The binder covered a patch of strands, loops and helical segments on its target, an Ig-like domain-containing protein from birds. The strands offered aromatic and aliphatic side chains to pack against, with charged and polar groups around them. The binder was a helical minibinder of 80 residues. All structures and effects on binding described here were predicted by computation, and none was measured in a laboratory.

Target sequence: DIHQVSPSILILLSAFCPGEPDTTCQAFVGETVILPCNVTSSGELDLSNSKLYWQKESVLVHFFHNGADSLDYQDMNYHDRTSLFLDEVKHGNFSLQLSNVRLDDTAVYTFPLSCLEVFKEYEVKFWMDF

Starting binder sequence: QNFKPEDPGALEEVLKMSEKEFDSFRKNYEFFKGENEEGMEKLAKNKSLSPEQRAEAKALLDEKQKKADLMEEHIRKRLQ

Backbone model:
């Protein structure tokens, strides 16, 4: 099966996460990419007051609030293309899955340290990464 | 939609948005405005910071507020 194939376009996505070294991810347009974010926890995190999000500058990419996805404020360019690993969030895995990658997804993505403040282990580090 | 509020063409970028793009943009703005306001409240309640740490945190939040005020003006001009 031979298709007329446009050149594959490789893009770079950088992930900044307080539990990880800064990471550059590569993806071809149309693929799914995972932006890694795992933080150490000594047990299951209490998600009942959680406020977790991924952003690209001033663009809200994915929001998880009080134990569930909360996507009403999600930027329209990311609708239906983002997910967290929901069974793993309570274990400190906040990695973002971005599907059907586009050229415009080339950017720096940040999981802010301030999201961790509700968890007792990280309360004191909140102001140091500002 | 990657422009800074202080960029020379920022107002034109806001004025050019479709209604759907502008609605999404306003929601993003409102979300991050709320985050900055919460940050200011947390700073005011925090008793653990040294005077130097407090001044540094306040300067960063003030800088974010200046950019938010400028963006609010662009939004306001579009809504006229």
């Amino acid at each position: 099966d031979i298709h007329q194939v446009s050149p594959s376009i490789l893009i770079l996505l950088s992930a900044f996460c307080p539990g990880e070294p800064d990471t550059t991810c590569q993806a071809f347009v149309g693929e799914t990419v995972i932006l890694p974010c795992n933080v150490t926890s000594s047990g299951e995190l209490d998600l009942s007051n959680s406020k977790l999000y991924w952003q690209k500058e001033s663009v809200l990419v994915h929001f998880f609030h009080n134990g569930a996805d909360s996507l009403d404020y999600q930027d329209m360019n990311y609708h239906d293309r983002t997910s967290l690993f929901l069974d793993e969030v309570k274990h400190g895995n906040f990695s973002l899955q971005l599907s059907n990658v586009r050229l415009d997804d080339t950017a720096v993505y940040t999981f802010p340290l301030s999201c961790l403040e509700v968890f007792k282990e990280y309360e004191v580090k909140f102001w140091m990464d500002f | 939609q990657n422009f800074k509020p202080e960029d020379p063409g920022a107002l034109e970028e806001v004025l050019k948005m479709s209604e759907k793009e502008f609605d999404s943009f306003r929601k993003n703005y409102e979300f991050f405005k709320g985050e900055n306001e919460e940050g200011m409240e947390k700073l005011a309640k925090n008793k653990s910071l040294s005077p130097e740490q407090r001044a540094e945190a306040k300067a960063l939040l003030d800088e974010k507020q200046k950019k938010a005020d400028l963006m609010e003006e662009h939004i306001r001009k579009r809504l006229q």

The starting design met the target mainly through helix 2. Along it, binder S24, K27 and N28 lay against target Y73, D75, M76, V59 and L60. Binder F31 and F32 rested on the strands around target Y53. Farther along, binder E35 and E38 paired with target K51, and binder K42 with target E117.

## Variant 1: F32V

The binder bearing F32V was predicted to stick to the target far worse than the starting design. From helix 2, the phenylalanine had rested against target Y53, Q55, S58, V59 and L60. With valine, the binder could not be placed reliably on the target. Valine is short, branched and less comfortable in a helix, so it probably could not fill the space the ring had occupied.

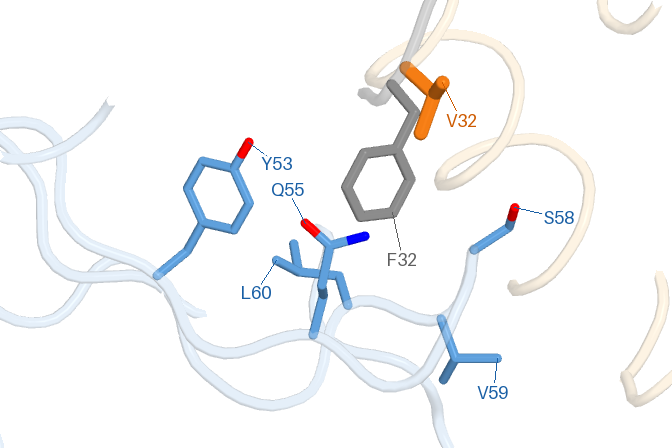
F32V is laid onto the earlier design's pose, with the old side chain in gray, the new one in orange and target Y53, Q55, S58, V59 and L60 in blue. These views use one predicted model apiece and draw its polar contacts as dashes; the text follows the consensus of the predictions, so the two can differ.

## Variant 2: K42G

Adding K42G to the binder was expected to make binding weaker. This helix 2 lysine had formed a salt bridge with target E117 and leaned on target W127. Glycine only grazed target F126, and binder N28 also lost its packing against target V59. Removing the charge pair and the long side chain is a likely cause, and glycine may also have loosened the helix.

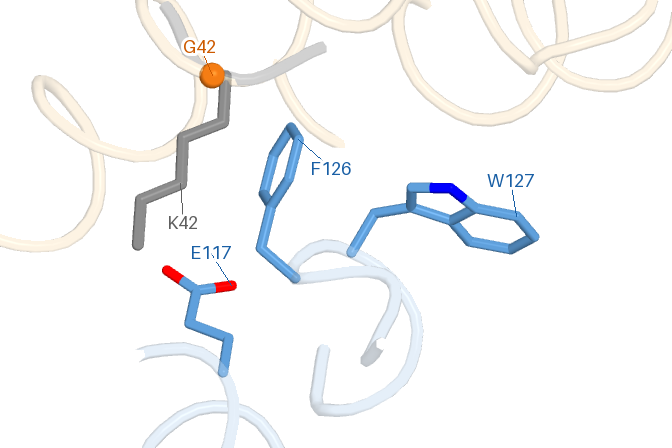
K42G is shown with target E117, F126 and W127.

## Variant 3: E30P

For binding to the target, E30P was computed to be highly detrimental. Binder E30 had made no lasting contact with the target, yet the proline variant had no dependable bound arrangement. Proline lacks the backbone NH that a helix needs for hydrogen bonding, so it probably distorted helix 2 just beside binder F31 and F32.

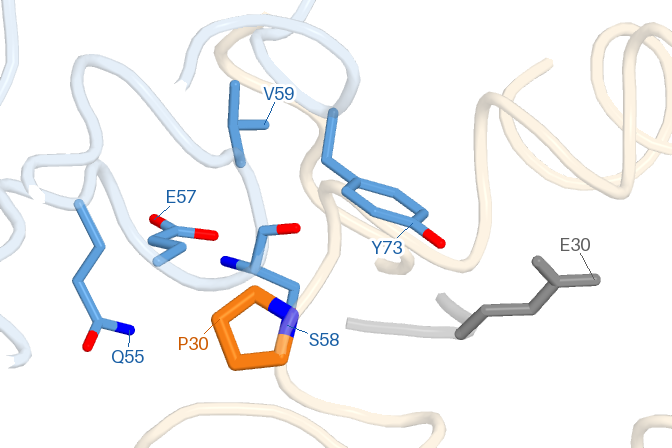
E30P is laid onto the earlier design's pose, near target Q55, E57, S58, V59 and Y73.

## Variant 4: A68L

With A68L, the binder was predicted to hold the target better than the starting design. Neither alanine nor leucine at this helix 3 position kept contact with the target, but new interactions appeared elsewhere. Binder Q1 gained a backbone hydrogen bond to target K56, binder E21 packed against target M76, and binder K67 formed a salt bridge with target E57. The larger leucine may have adjusted how the binder's helices sat together, though the contacts did not establish this. The variant became the best design so far, and A68L was carried forward.

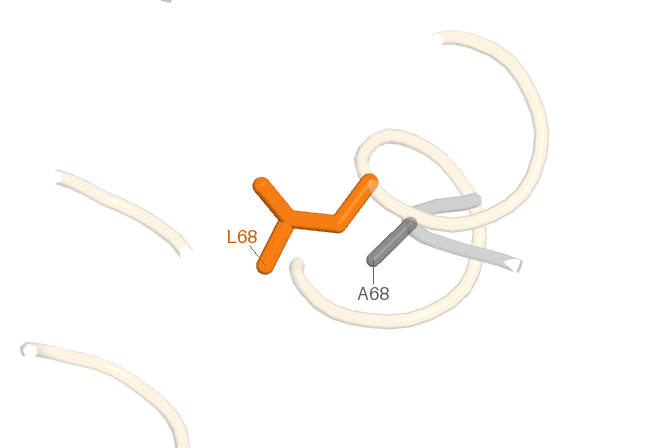
A68L is shown with no target residue close enough to be drawn.

## Variant 5: F31W

Introducing F31W was expected to make binding much weaker than in the best design so far. Tryptophan at this helix 2 position touched the same target residues as phenylalanine had: Y53, L60, F63 and Y73. However, binder F32 and E35 both lost their packing against target Y53. The larger ring probably kept its own contacts at the expense of its neighbours' fit.

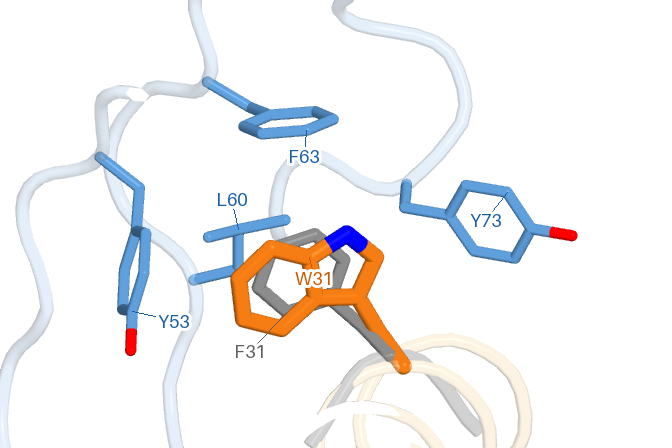
F31W is shown with target Y53, L60, F63 and Y73.

## Variant 6: N2Y

N2Y was about neutral for predicted binding. In the binder's N-terminal loop, asparagine had only brushed target K56, T106 and A107. Tyrosine settled against target K56, while binder Q1 lost its backbone hydrogen bond to that residue. The two effects may have cancelled, or both may have been small, and the change was not kept.

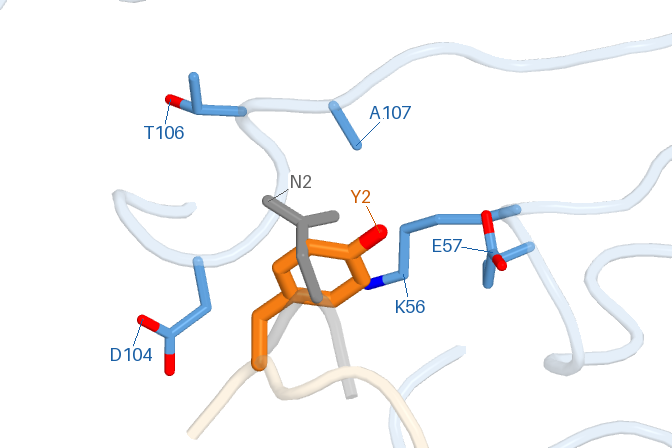
N2Y is shown with target K56, E57, D104, T106 and A107.

## Variant 7: F32V

The binder bearing F32V, this time alongside A68L, was predicted to stick far worse than the best design so far. Phenylalanine had again covered target Y53, Q55, S58, V59 and L60, and valine again left the binder without a convincing placement. Whatever A68L contributed, it did not make up for the missing ring.

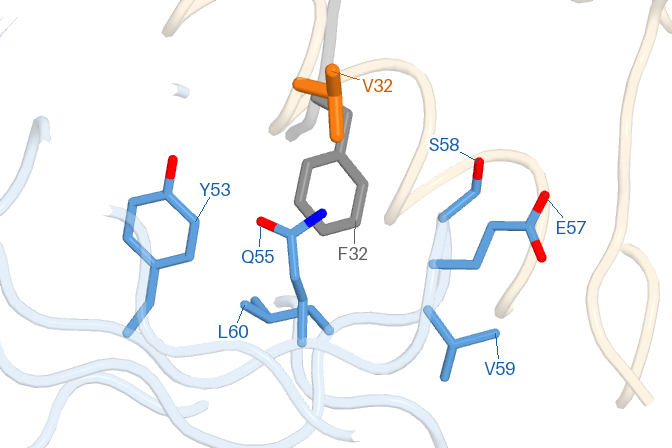
F32V is shown with target Y53, Q55, E57, S58, V59 and L60.

## Variant 8: L43V

Adding L43V was expected to leave binding about the same. In the best design so far, this helix 2 leucine only skimmed target F130, and valine made no persistent contact. There was apparently little packing to lose by shortening the side chain. Leucine was retained.

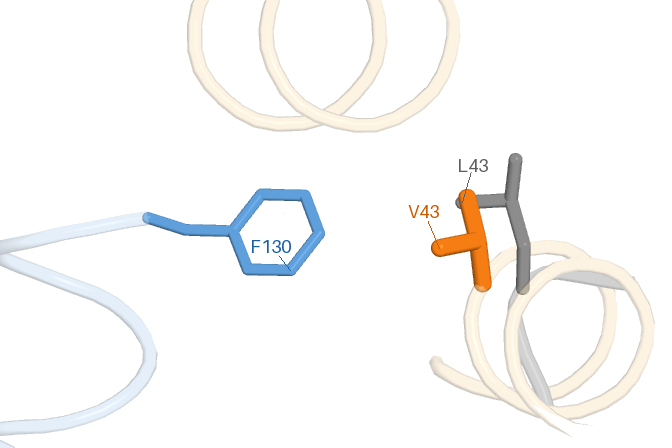
L43V is shown with target F130.

## Variant 9: E35W

For modelled binding, E35W was severely detrimental. The helix 2 glutamate had lain against target K51 and Y53, forming a salt bridge with the lysine. Tryptophan still touched both and also reached target C115, but it had no charge to offer. The added bulk seemed a poor substitute for the ion pair and may also have crowded the site.

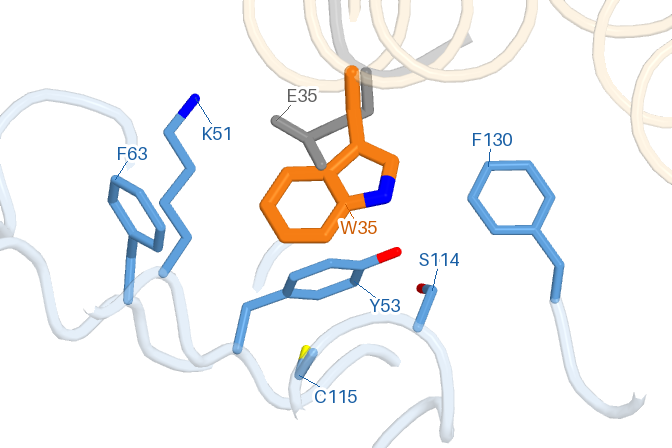
E35W is shown with target K51, Y53, F63, S114, C115 and F130.

## Variant 10: S24R

With S24R, the binder was predicted to hold the target far worse than the best design so far. This helix 2 serine had hydrogen-bonded to target D75 and to the backbone of target M76, while also nestling against that methionine. With arginine, no trustworthy complex emerged. A small hydroxyl can make such bonds where two surfaces come close, and the long arginine probably did not fit, even though its charge complemented the aspartate.

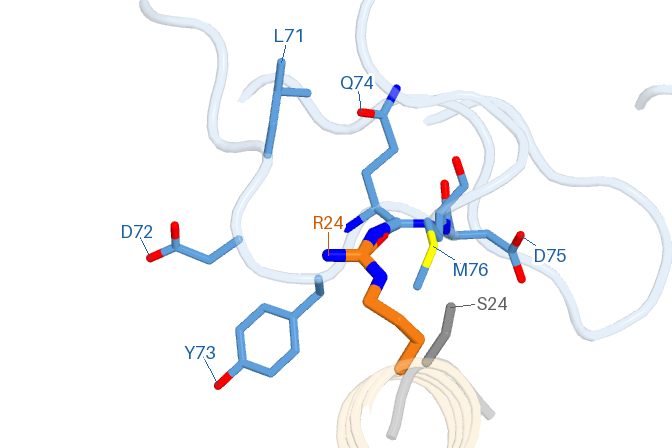
S24R is shown with target L71, D72, Y73, Q74, D75 and M76.

## Variant 11: N46G

Putting N46G into the binder was expected to make little difference to binding. Neither residue at this loop position engaged the target consistently, and loops often tolerate glycine. Binder Q1 again lost its backbone hydrogen bond to target K56, suggesting that this bond mattered little. The change was not kept.

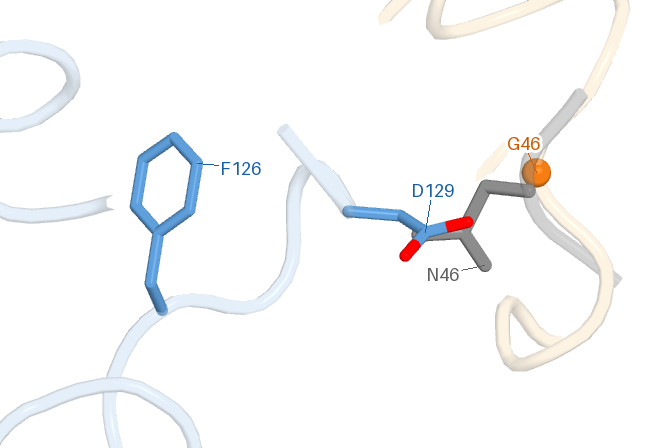
N46G is shown with target F126 and D129.

## Variant 12: S24M

S24M was computed to be strongly detrimental to binding. Methionine had no hydroxyl to reproduce the serine's hydrogen bonds to target D75 and M76, and the binder's position on the target became uncertain. A charged and a nonpolar replacement had now both fared badly, which pointed to a need for small size, a well-placed hydroxyl, or both.

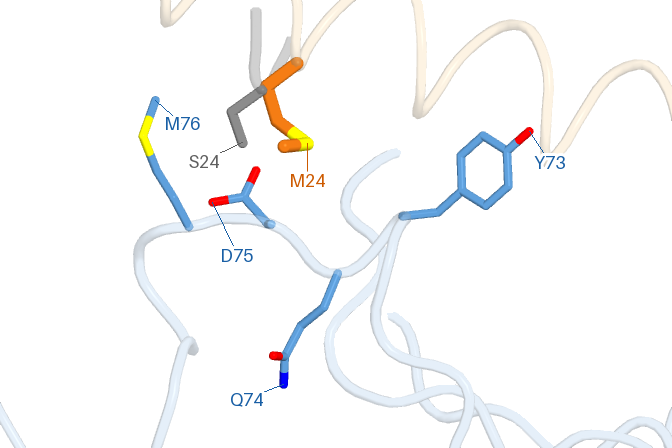
S24M is shown with target Y73, Q74, D75 and M76.

## Variant 13: K27E

The binder bearing K27E was predicted to stick far worse than the best design so far. From helix 2, lysine had lain along target Y73 and donated a hydrogen bond to the backbone of target D72. Glutamate kept the packing but lost that bond, and the bond between binder Q1 and target K56 went too. The reversal also put a negative charge near target D72 and D75, so repulsion probably added to the cost.

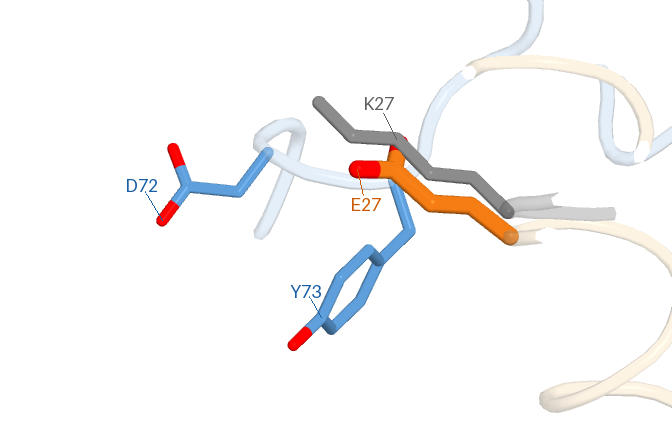
K27E is shown with target D72 and Y73.

## Variant 14: M71N

Adding M71N was expected to leave binding essentially unchanged. The helix 3 methionine had touched target S58, whereas the shorter, polar asparagine found no regular partner. Binder Q1 also lost its bond to target K56, and binder N28 its packing against target V59. These contacts appeared dispensable, but the change offered no clear gain and was not kept.

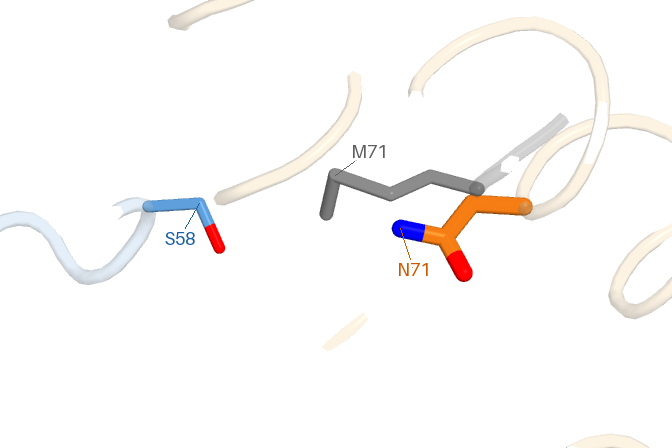
M71N is shown with target S58.

## Variant 15: E35N

For binding to the target, E35N was predicted to be detrimental. Asparagine hydrogen-bonded to target K51 and Y53, replacing the glutamate's packing and salt bridge. Binder K67 also lost its salt bridge with target E57. Hydrogen bonds from a shorter, neutral side chain apparently could not stand in for the charge pair.

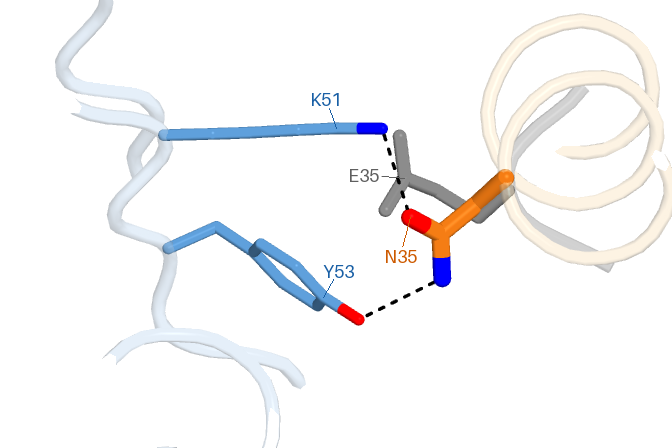
E35N is shown with target K51 and Y53.

## Variant 16: E35Q

With E35Q, the binder was predicted to hold the target less well than the best design so far. Glutamine stayed against target Y53 but no longer engaged target K51. The links from binder Q1 to target K56 and from binder K67 to target E57 were also lost. Because glutamine is nearly the same size as glutamate, this was the clearest sign that the negative charge mattered, although the losses elsewhere may have contributed.

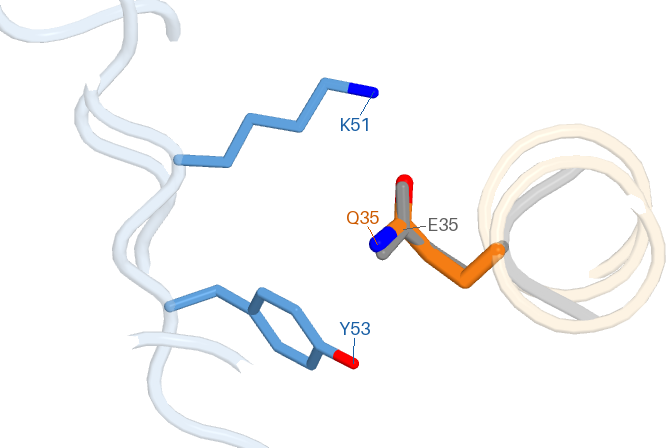
E35Q is shown with target K51 and Y53.

## Variant 17: L60M

Introducing L60M into the binder was expected to leave binding much as it was. In the best design so far, this helix 3 leucine had no sustained target contact, and methionine only just reached target F130. Binder Q1 lost its bond to target K56. Exchanging similar nonpolar side chains at the rim seemed to matter little, and leucine stayed.

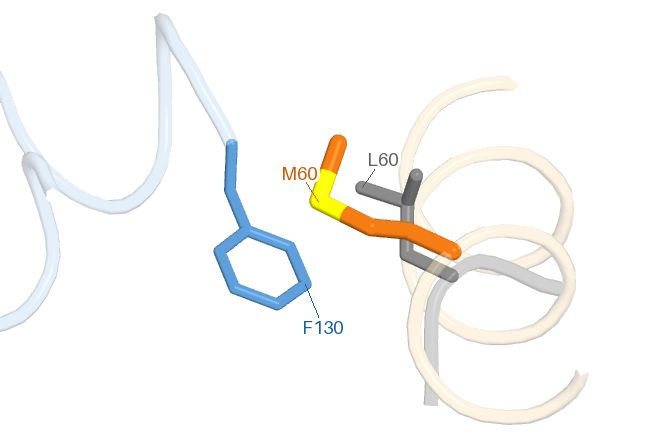
Binder L60M is shown with target F130.

## Variant 18: Q1M

For predicted binding, Q1M was beneficial. At the binder's N-terminus, glutamine had made the backbone hydrogen bond to target K56 and rested against target D104. Methionine instead lay against target V59, which binder N28 and F32 also touched. Its flexible, nonpolar side chain plausibly extended the hydrophobic contact around that valine, in exchange for a bond that had repeatedly looked expendable. Q1M was carried forward.

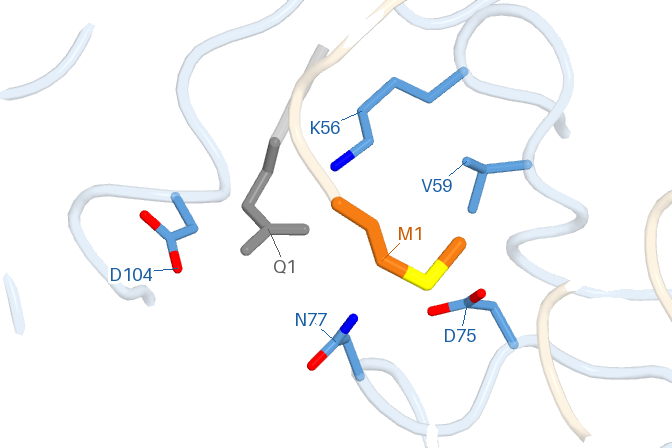
Q1M is shown with target K56, V59, D75, N77 and D104.

## The final design and what the target favored

The best design overall carried Q1M and A68L, and it was predicted to bind far better than the starting design.

Final binder sequence: MNFKPEDPGALEEVLKMSEKEFDSFRKNYEFFKGENEEGMEKLAKNKSLSPEQRAEAKALLDEKQKKLDLMEEHIRKRLQ

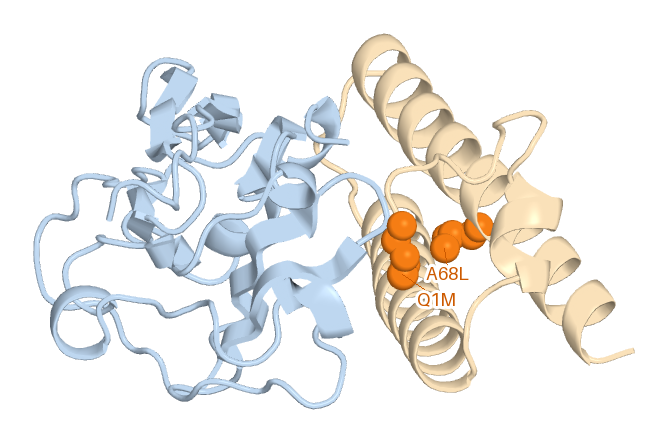
The whole final complex is shown with the target in pale blue, the binder in pale orange and the side chains changed by Q1M and A68L as orange spheres.

The predictions favored an intact helix 2 as the core of the interface. At its centre, they preferred phenylalanine at binder positions 31 and 32, covering the strand surface around target Y53 and L60. Around these rings they favored specific polar partners: a small serine at position 24 for target D75 and M76, a lysine at 27 for the backbone of target D72, a glutamate at 35 for target K51, and a lysine at 42 for target E117 and W127.

The predicted gains came from outside that helix, with methionine at binder position 1 reaching target V59 and leucine at 68 apparently acting indirectly. Binder positions 2, 43, 46, 60 and 71 each tolerated the one replacement tried, without clear benefit. Within helix 2, the predictions argued against shrinking the ring at 32, enlarging it at 31, placing a long side chain at 24, reversing the charge at 27, removing the charge at 35, cutting 42 back to glycine or interrupting the helix with proline.